# A minibinder interface on a MobA/VirD2-like nuclease domain

The target was a MobA/VirD2-like nuclease domain-containing protein from Dorea.

Target sequence: MSNILIKIVNDDYTNDSSIANMINYIYRTKNCKSKQTEALPIHAYGILTVPPTYASLINDFQAVYISANPENSSRHIWHVIFSYNRSKISKKFRNCIDVIAGSIGLVYPTCYAYHFDSNHIHCHMVISATPFLPAPEPLTGMNLANYITIKMNSSGFTFDINDEGGFLNV

Starting binder: MSKEEAELWRAFLKRFNDLEDELFEKLGKVDDNSDESKELVAEAHRLMAEAYDSFDADFSAASAK

Here is the predicted structure of the unmutated complex.
């Protein structure tokens, strides 16, 4: 059993608040169910506003989505969770995460944050389903999983990748 | 965004990233379920919340100019 589990979250994210809800969730900047004041470091690529704020990050994702999807009925984002034991997370692993985000971010708005609330560290990566540059193929759960697998393997990590909707390492 | 606003944001991002990097380094030296591991996370999050509150106040003041 590997120490790394990667999950492409099985949700279609077609709700028009999907971008704002997910970005606020991963950075813990707003929670209508709690009065939490914590905020987390922004790691972002493929964005327009430099330096980003939490609000500008949401706006940049929304701007890309709306410019290509004026009907607002298509998938907004992909959500990927990387889970790893706290004591075994390495600089090499964190660099691999950053490279994945940066590479995808050449074409798609991408951001991520680390959560430390459990016995594992969870990296929540949010990827726009809409590119800001011409993409050679649509971003699907399968080709996203394949790309992540290639990058993780080339970095020498042993891992399991699981999509509870049936998109496993294929 | 003004020059002052950009400088405040860059300093804040550096402080946040430094706190996160320090937390990762410290967590690599302790047991995952230990009280020490939990204390390290809690302290880092407390420092991040303080940094954010300070930044939010300073950035709001800079934006009002």
């Amino acid at each position: 059993m590997s120490n790394i589990l990667i999950k492409i979250v099985n949700d279609d994210y077609t709700n028009d608040s999907s971008i704002a809800n997910m970005i606020n969730y991963i950075y813990r900047t707003k929670n209508c169910k709690s009065k939490q004041t914590e905020a987390l470091p922004i790691h972002a690529y493929g964005i327009l506003t430099v330096p980003p704020t939490y609000a500008s990050l949401i706006n940049d994702f929304q701007a890309v989505y709306i410019s290509a999807n004026p009907e607002n009925s298509s998938r907004h984002i992909w959500h990927v969770i990387f889970s790893y034991n706290r004591s075994k997370i390495s600089k090499k692993f964190r660099n691999c995460i950053d490279v994945i985000a940066g590479s995808i971010g050449l074409v798609y708005p991408t951001c991520y944050a680390y959560h430390f609330d459990s016995n594992h560290i969870h990296c929540h990566m949010v990827i726009s389903a809409t590119p800001f540059l011409p993409a050679p193929e649509p971003l699907t759960g399968m080709n996203l999983a394949n790309y992540i697998t290639i990058k993780m393997n080339s970095s020498g990590f042993t891992f399991d990748i699981n999509d509870e909707g049936g998109f496993l390492n294929v | 965004m003004s020059k002052e606003e950009a400088e405040l944001w860059r300093a804040f991002l550096k402080r946040f990233n430094d706190l996160e990097d320090e937390l990762f380094e410290k967590l690599g030296k302790v047991d995952d379920n230990s009280d020490e591991s939990k204390e390290l996370v809690a302290e880092a999050h407390r420092l991040m919340a303080e940094a954010y509150d300070s930044f939010d106040a300073d950035f709001s003041a800079a934006s009002a100019k």

All structures and outcomes below came from computational prediction, and none was measured in an experiment.

## The helix faces near target Arg94 and Phe116

The first variant, p.Asp21Asn + p.Leu27Gly + p.Met48His, was predicted to bind far worse than the start, which remained the running best. In binder helix 1, Asp21 had formed a salt bridge with target Arg94, and Leu27 had rested against target Arg86 and Phe116. Met48 in helix 2 had covered target Pro41. The model could not place the variant reliably, so lost charge and lost hydrophobic packing were only possible explanations.

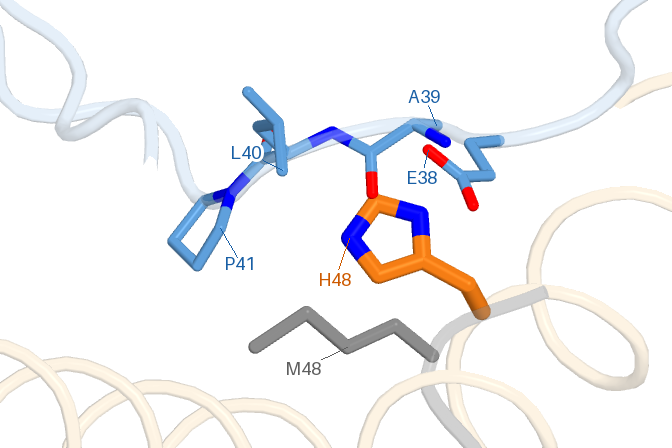
The p.Met48His edit on the earlier pose near target Glu38 to Pro41, with the old side chain gray, the new one orange and target residues blue. Dashes in these pictures mark polar contacts in a single prediction; the discussion ignores those that don't recur across predictions.

Predicted binding improved with p.Leu23Val in helix 1, and this became the running best. Leu23 had touched target Phe116, whereas the shorter valine made no steady contact. Binder Ala44 now reached Phe116, and binder Asp32 and Val41 gained contacts with target Arg86. Meanwhile, binder Leu27 and Asn33 drew away from target Phe116 and Asn119, respectively. The smaller residue may have let helix 2 settle closer.

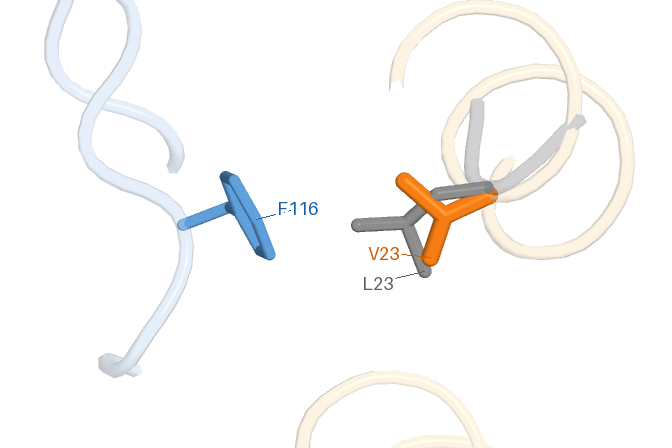
The p.Leu23Val edit beside target Phe116.

Adding p.Val41Met made the design far less likely to bind, by the model. Val41 in helix 2 had fitted against target Arg86, Phe116 and Asp117. No dependable complex emerged with methionine, which was perhaps too long for that space.

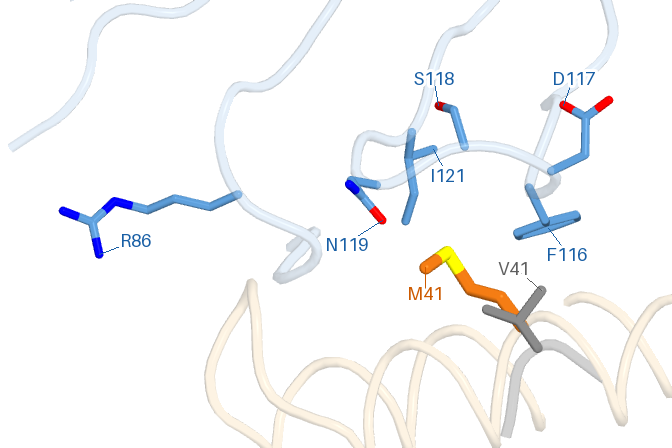
The p.Val41Met edit among target Arg86, Phe116 and Asp117.

The variant p.Phe12Leu + p.Asp21Ala + p.Val30Ser was predicted to bind far worse than the running best, and its placement was uncertain. Binder Phe12 in helix 1 and Val30 in the loop had only grazed target Tyr54 and Ser87, respectively. Losing the salt bridge from binder Asp21 to target Arg94 was a plausible cause, though that edit was not isolated.

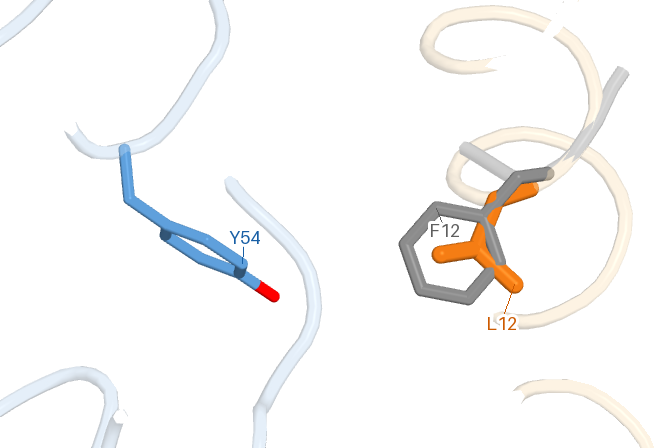
The p.Phe12Leu edit on the earlier pose, beside target Tyr54.

## Helix 1 and the target's proline-containing loops

With p.Trp9Lys, predicted binding was reduced. The binder's tryptophan had lain against target Thr53 and Tyr54, while lysine met Pro51 and Thr53, and neighboring binder Arg10 lost its contact with Pro51. A flexible, charged chain probably replaced the broad aromatic surface poorly, and Trp9 stayed.

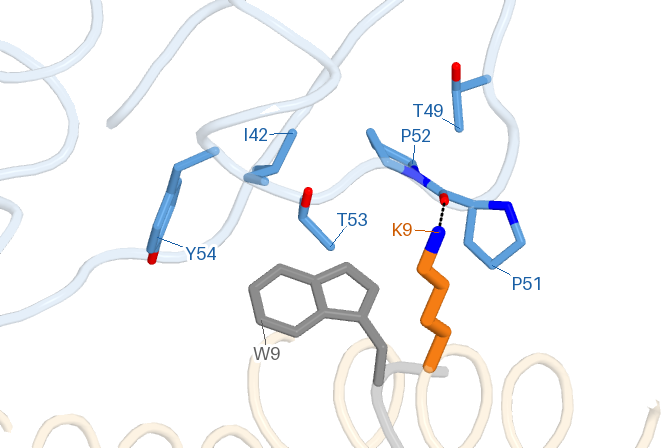
The p.Trp9Lys edit near target Pro51, Thr53 and Tyr54.

The p.Phe16Tyr variant was less likely to bind, by the model. Binder Phe16 had spanned target Ala39, Leu40 and Pro41, but tyrosine kept only Pro41. The contacts with target Arg86 and Phe116 gained alongside p.Leu23Val also disappeared, suggesting that accommodating the hydroxyl disturbed the wider fit.

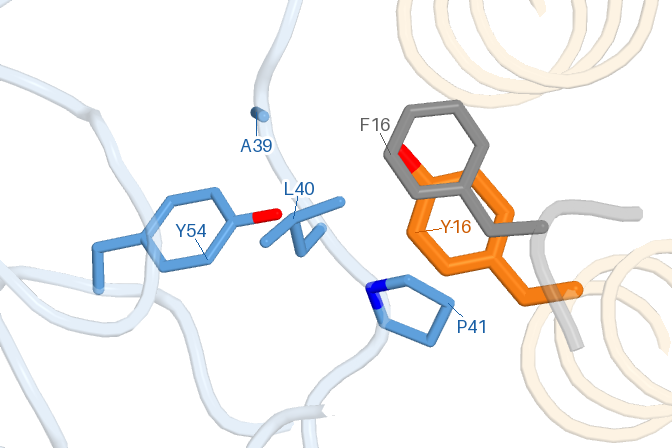
The p.Phe16Tyr edit beside target Ala39, Leu40 and Pro41.

At the same position, p.Phe16Val left predicted binding essentially unchanged and was not carried forward. Valine also kept only target Pro41, but the more distant contacts survived. The ring's reach to target Ala39 and Leu40 therefore seemed dispensable.

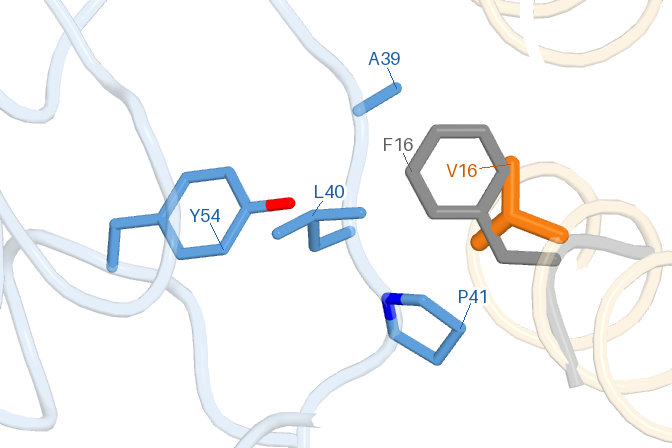
The p.Phe16Val edit facing target Ala39, Leu40 and Pro41.

The combination p.Phe16Ala + p.Asp32Pro + p.Ala49Lys was predicted to bind better and joined p.Leu23Val in the running best. Binder Ala16 still touched target Pro41. In the binder loop, Asp32 had hydrogen-bonded to target Asn85, Arg86 and Ser87, whereas proline leaned on Arg86 and Asn119. In helix 2, Ala49 had skimmed target Thr37, and lysine reached Ala39.

The binder also shifted: its Met1 and Trp9 met target Val50, Trp9 left target Thr53 and Tyr54, and its Asp21 gained a salt bridge with target Lys91. A stiffer loop or the new charge pair may have helped, but no single edit could be credited.

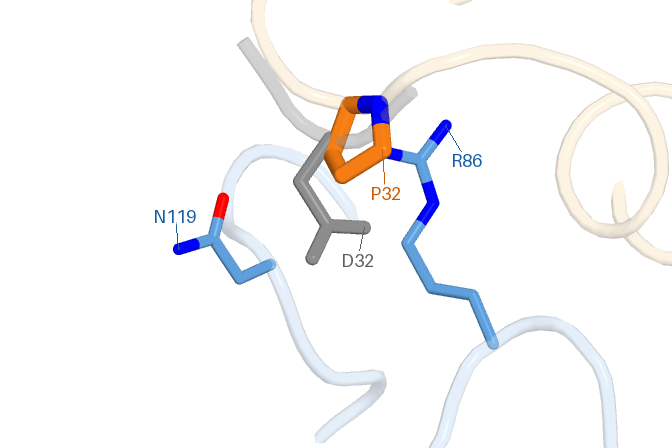
The p.Asp32Pro edit near target Arg86 and Asn119, with the old binder laid onto the new pose.

## The flanks at target Arg86 and Ala39

Predicted binding fell sharply with p.Leu27Ala + p.Gly28Tyr. Near the end of binder helix 1, Leu27 had contacted target Arg86 and Phe116, while Gly28 had scarcely reached Arg86 and Ser87. The model found no convincing arrangement. Alanine may have left a gap, or tyrosine may have crowded the target loop.

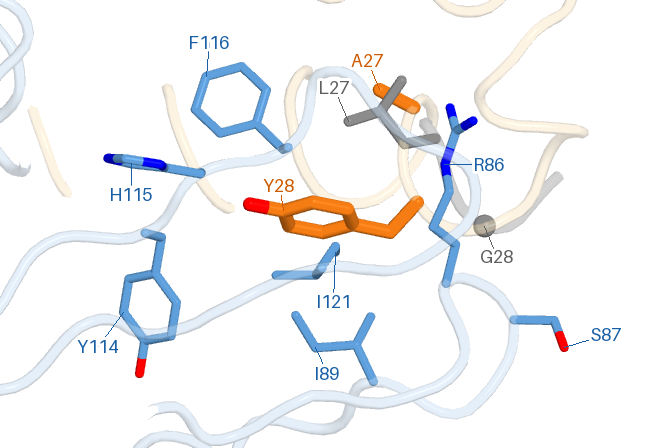
The p.Leu27Ala + p.Gly28Tyr edits on the earlier pose, near target Arg86, Ser87 and Phe116.

By the model, p.Met1Ile + p.Leu27Tyr + p.His45Ser was far less likely to bind. Binder residue 1 lost its contact with target Val50. Tyr27 kept leucine's partners, added target Ile89 and Ile121, and hydrogen-bonded to the target's Ser118 backbone. In helix 2, residue 45 exchanged target Gln36 and Phe116 for a hydrogen bond to Glu38. The binder moved and lost its salt bridge to target Lys91. With gains as well as losses, the contacts did not readily explain so large a drop.

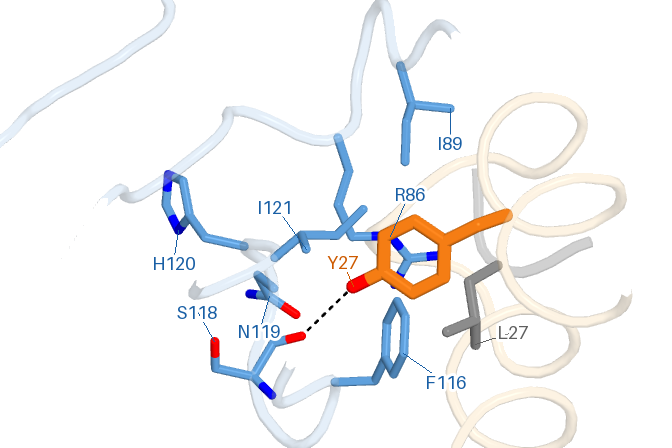
The p.Leu27Tyr edit among target Arg86, Ile89, Phe116, Ser118 and Ile121.

The pair p.Leu27Glu + p.His45Gln greatly reduced predicted binding. Binder Leu27 and His45 had both bordered target Phe116, and the variant could not be positioned with confidence. Placing a carboxylate beside that ring may have been costly, although glutamine could also have contributed.

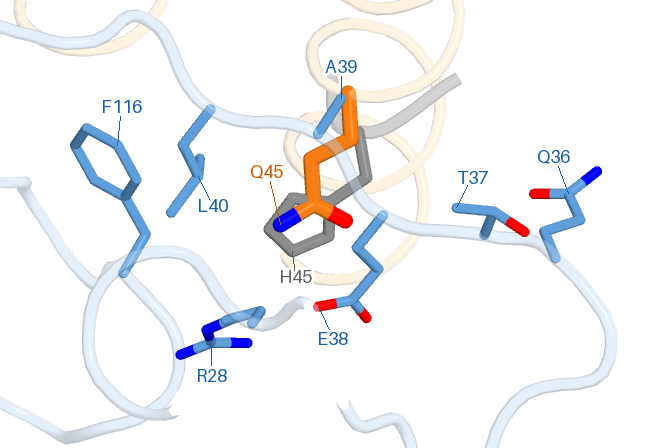
The p.His45Gln edit near target Gln36, Glu38 and Phe116.

With p.Leu27Tyr + p.Lys49Tyr + p.Tyr52Arg, the design was predicted to bind far worse. Besides enlarging binder residue 27 beside target Arg86 and Phe116, these edits replaced Lys49 and Tyr52, which had rested on target Ala39. No reliable structure showed what took the place of those contacts.

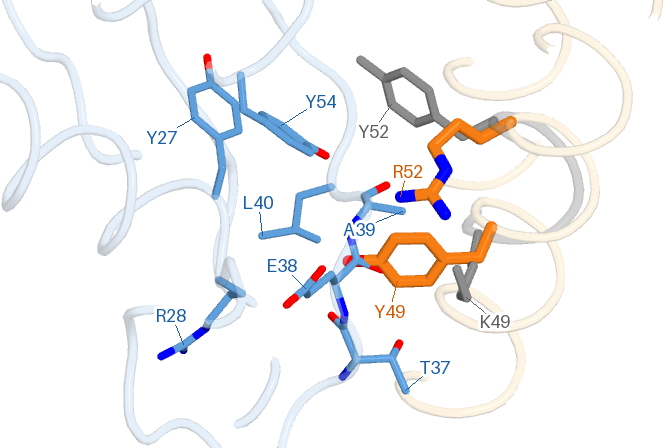
The p.Lys49Tyr + p.Tyr52Arg edits on the earlier pose, near target Thr37, Glu38 and Ala39.

On its own, p.Tyr52Pro strongly reduced predicted binding. Proline touched target Ala39 as tyrosine had, but the binder shifted and lost its contacts with target Val50 and Lys91. Proline lacks the backbone amide hydrogen used in helical hydrogen bonds, so it may have distorted helix 2.

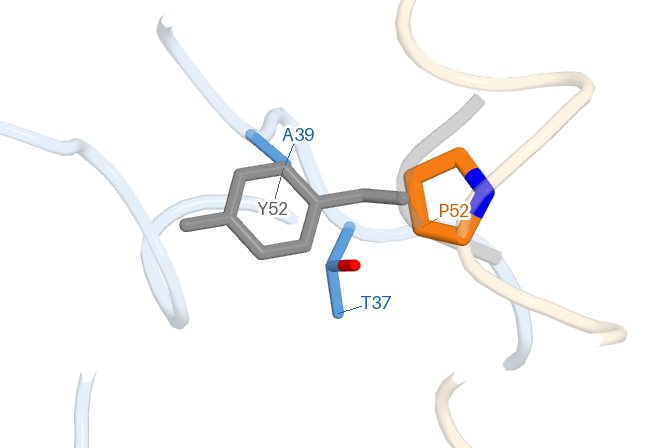
The p.Tyr52Pro edit near target Thr37 and Ala39, with the old binder laid onto the new pose.

## The patch around target Tyr114 and Phe116

The variant p.Phe24Tyr + p.Gly28Tyr was far less likely to bind, by the model, and had no well-defined placement. Phe24 in binder helix 1 had nestled among target Ile89, Arg94, Tyr114, Phe116 and Ile121. A hydroxyl might have suited this largely nonpolar pocket poorly, but the added bulk at binder position 28 could equally have been responsible.

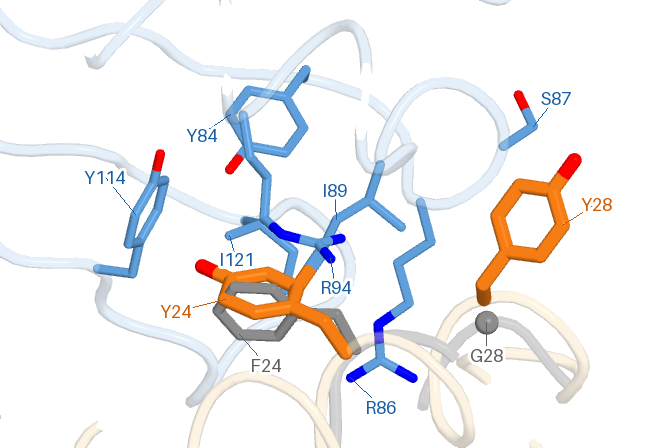
The p.Phe24Tyr + p.Gly28Tyr edits near target Arg86, Ile89, Arg94 and Tyr114.

Predicted binding dropped steeply for p.Leu27Lys + p.Val41Phe + p.His45Tyr. Each replaced binder residue had helped surround target Phe116. The variant gave no trustworthy complex, possibly because of the new charge on helix 1 or the larger side chains on helix 2.

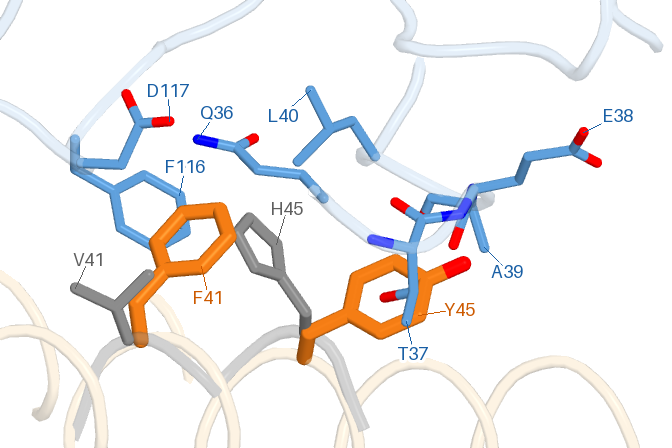
The p.Val41Phe + p.His45Tyr edits on the earlier pose, near target Gln36, Phe116 and Asp117.

The pair p.Asn33Tyr + p.Ala44Tyr improved predicted binding and was kept. In the binder loop, Asn33 had only brushed target Asn119, whereas tyrosine lay against it. In helix 2, Tyr44 retained alanine's contact with target Phe116. Binder His45 and Met48 withdrew from that ring, binder Val41 left target Asp117, and binder Glu20 gained target Tyr114. Either tyrosine may have supplied a better packing surface, but neither was tested alone.

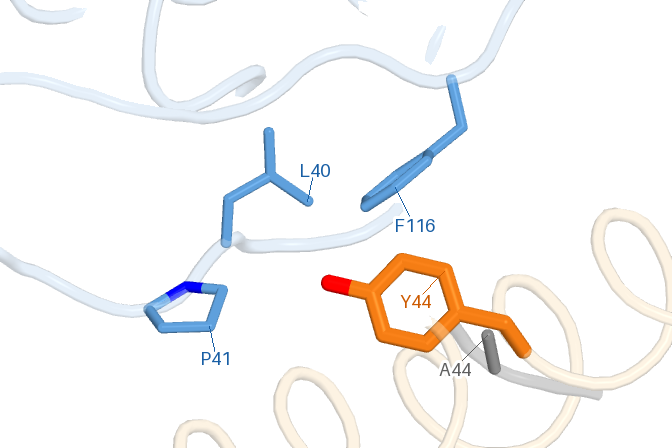
The p.Ala44Tyr edit beside target Leu40, Pro41 and Phe116.

## The whole interface

The best design overall carried p.Phe16Ala + p.Leu23Val + p.Asp32Pro + p.Asn33Tyr + p.Ala44Tyr + p.Ala49Lys. It was predicted to bind far better than the start, and its interface was modelled with confidence.

Final binder: MSKEEAELWRAFLKRANDLEDEVFEKLGKVDPYSDESKELVAEYHRLMKEAYDSFDADFSAASAK

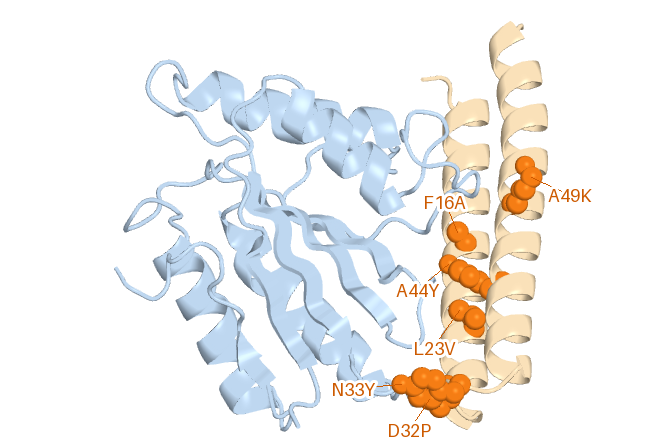
The final complex, with the target pale blue, the binder pale orange and side chains that differ from the start as orange spheres.

The predictions favored hydrophobic and aromatic side chains around target Phe116: binder Val23, Leu27, Val41 and Tyr44, with Phe24 filling the adjoining pocket. Beside them, the acidic binder residues Glu20 and Asp21 paired with target Arg94, and Glu20 hydrogen-bonded to target His43. Along the target's loops, binder Trp9 covered Pro51, binder Ala16 and Met48 met Pro41, and binder Tyr52 rested on Ala39. Binder His45 hydrogen-bonded to target Glu38, and binder Tyr33 touched target Asn119. A small side chain sufficed at binder position 16.

Single edits to the binder argued against lysine at 9, tyrosine at 16, methionine at 41 and proline at 52. The predictions also favored keeping binder Asp21, Phe24, Leu27 and Gly28, although that evidence came only from combined edits.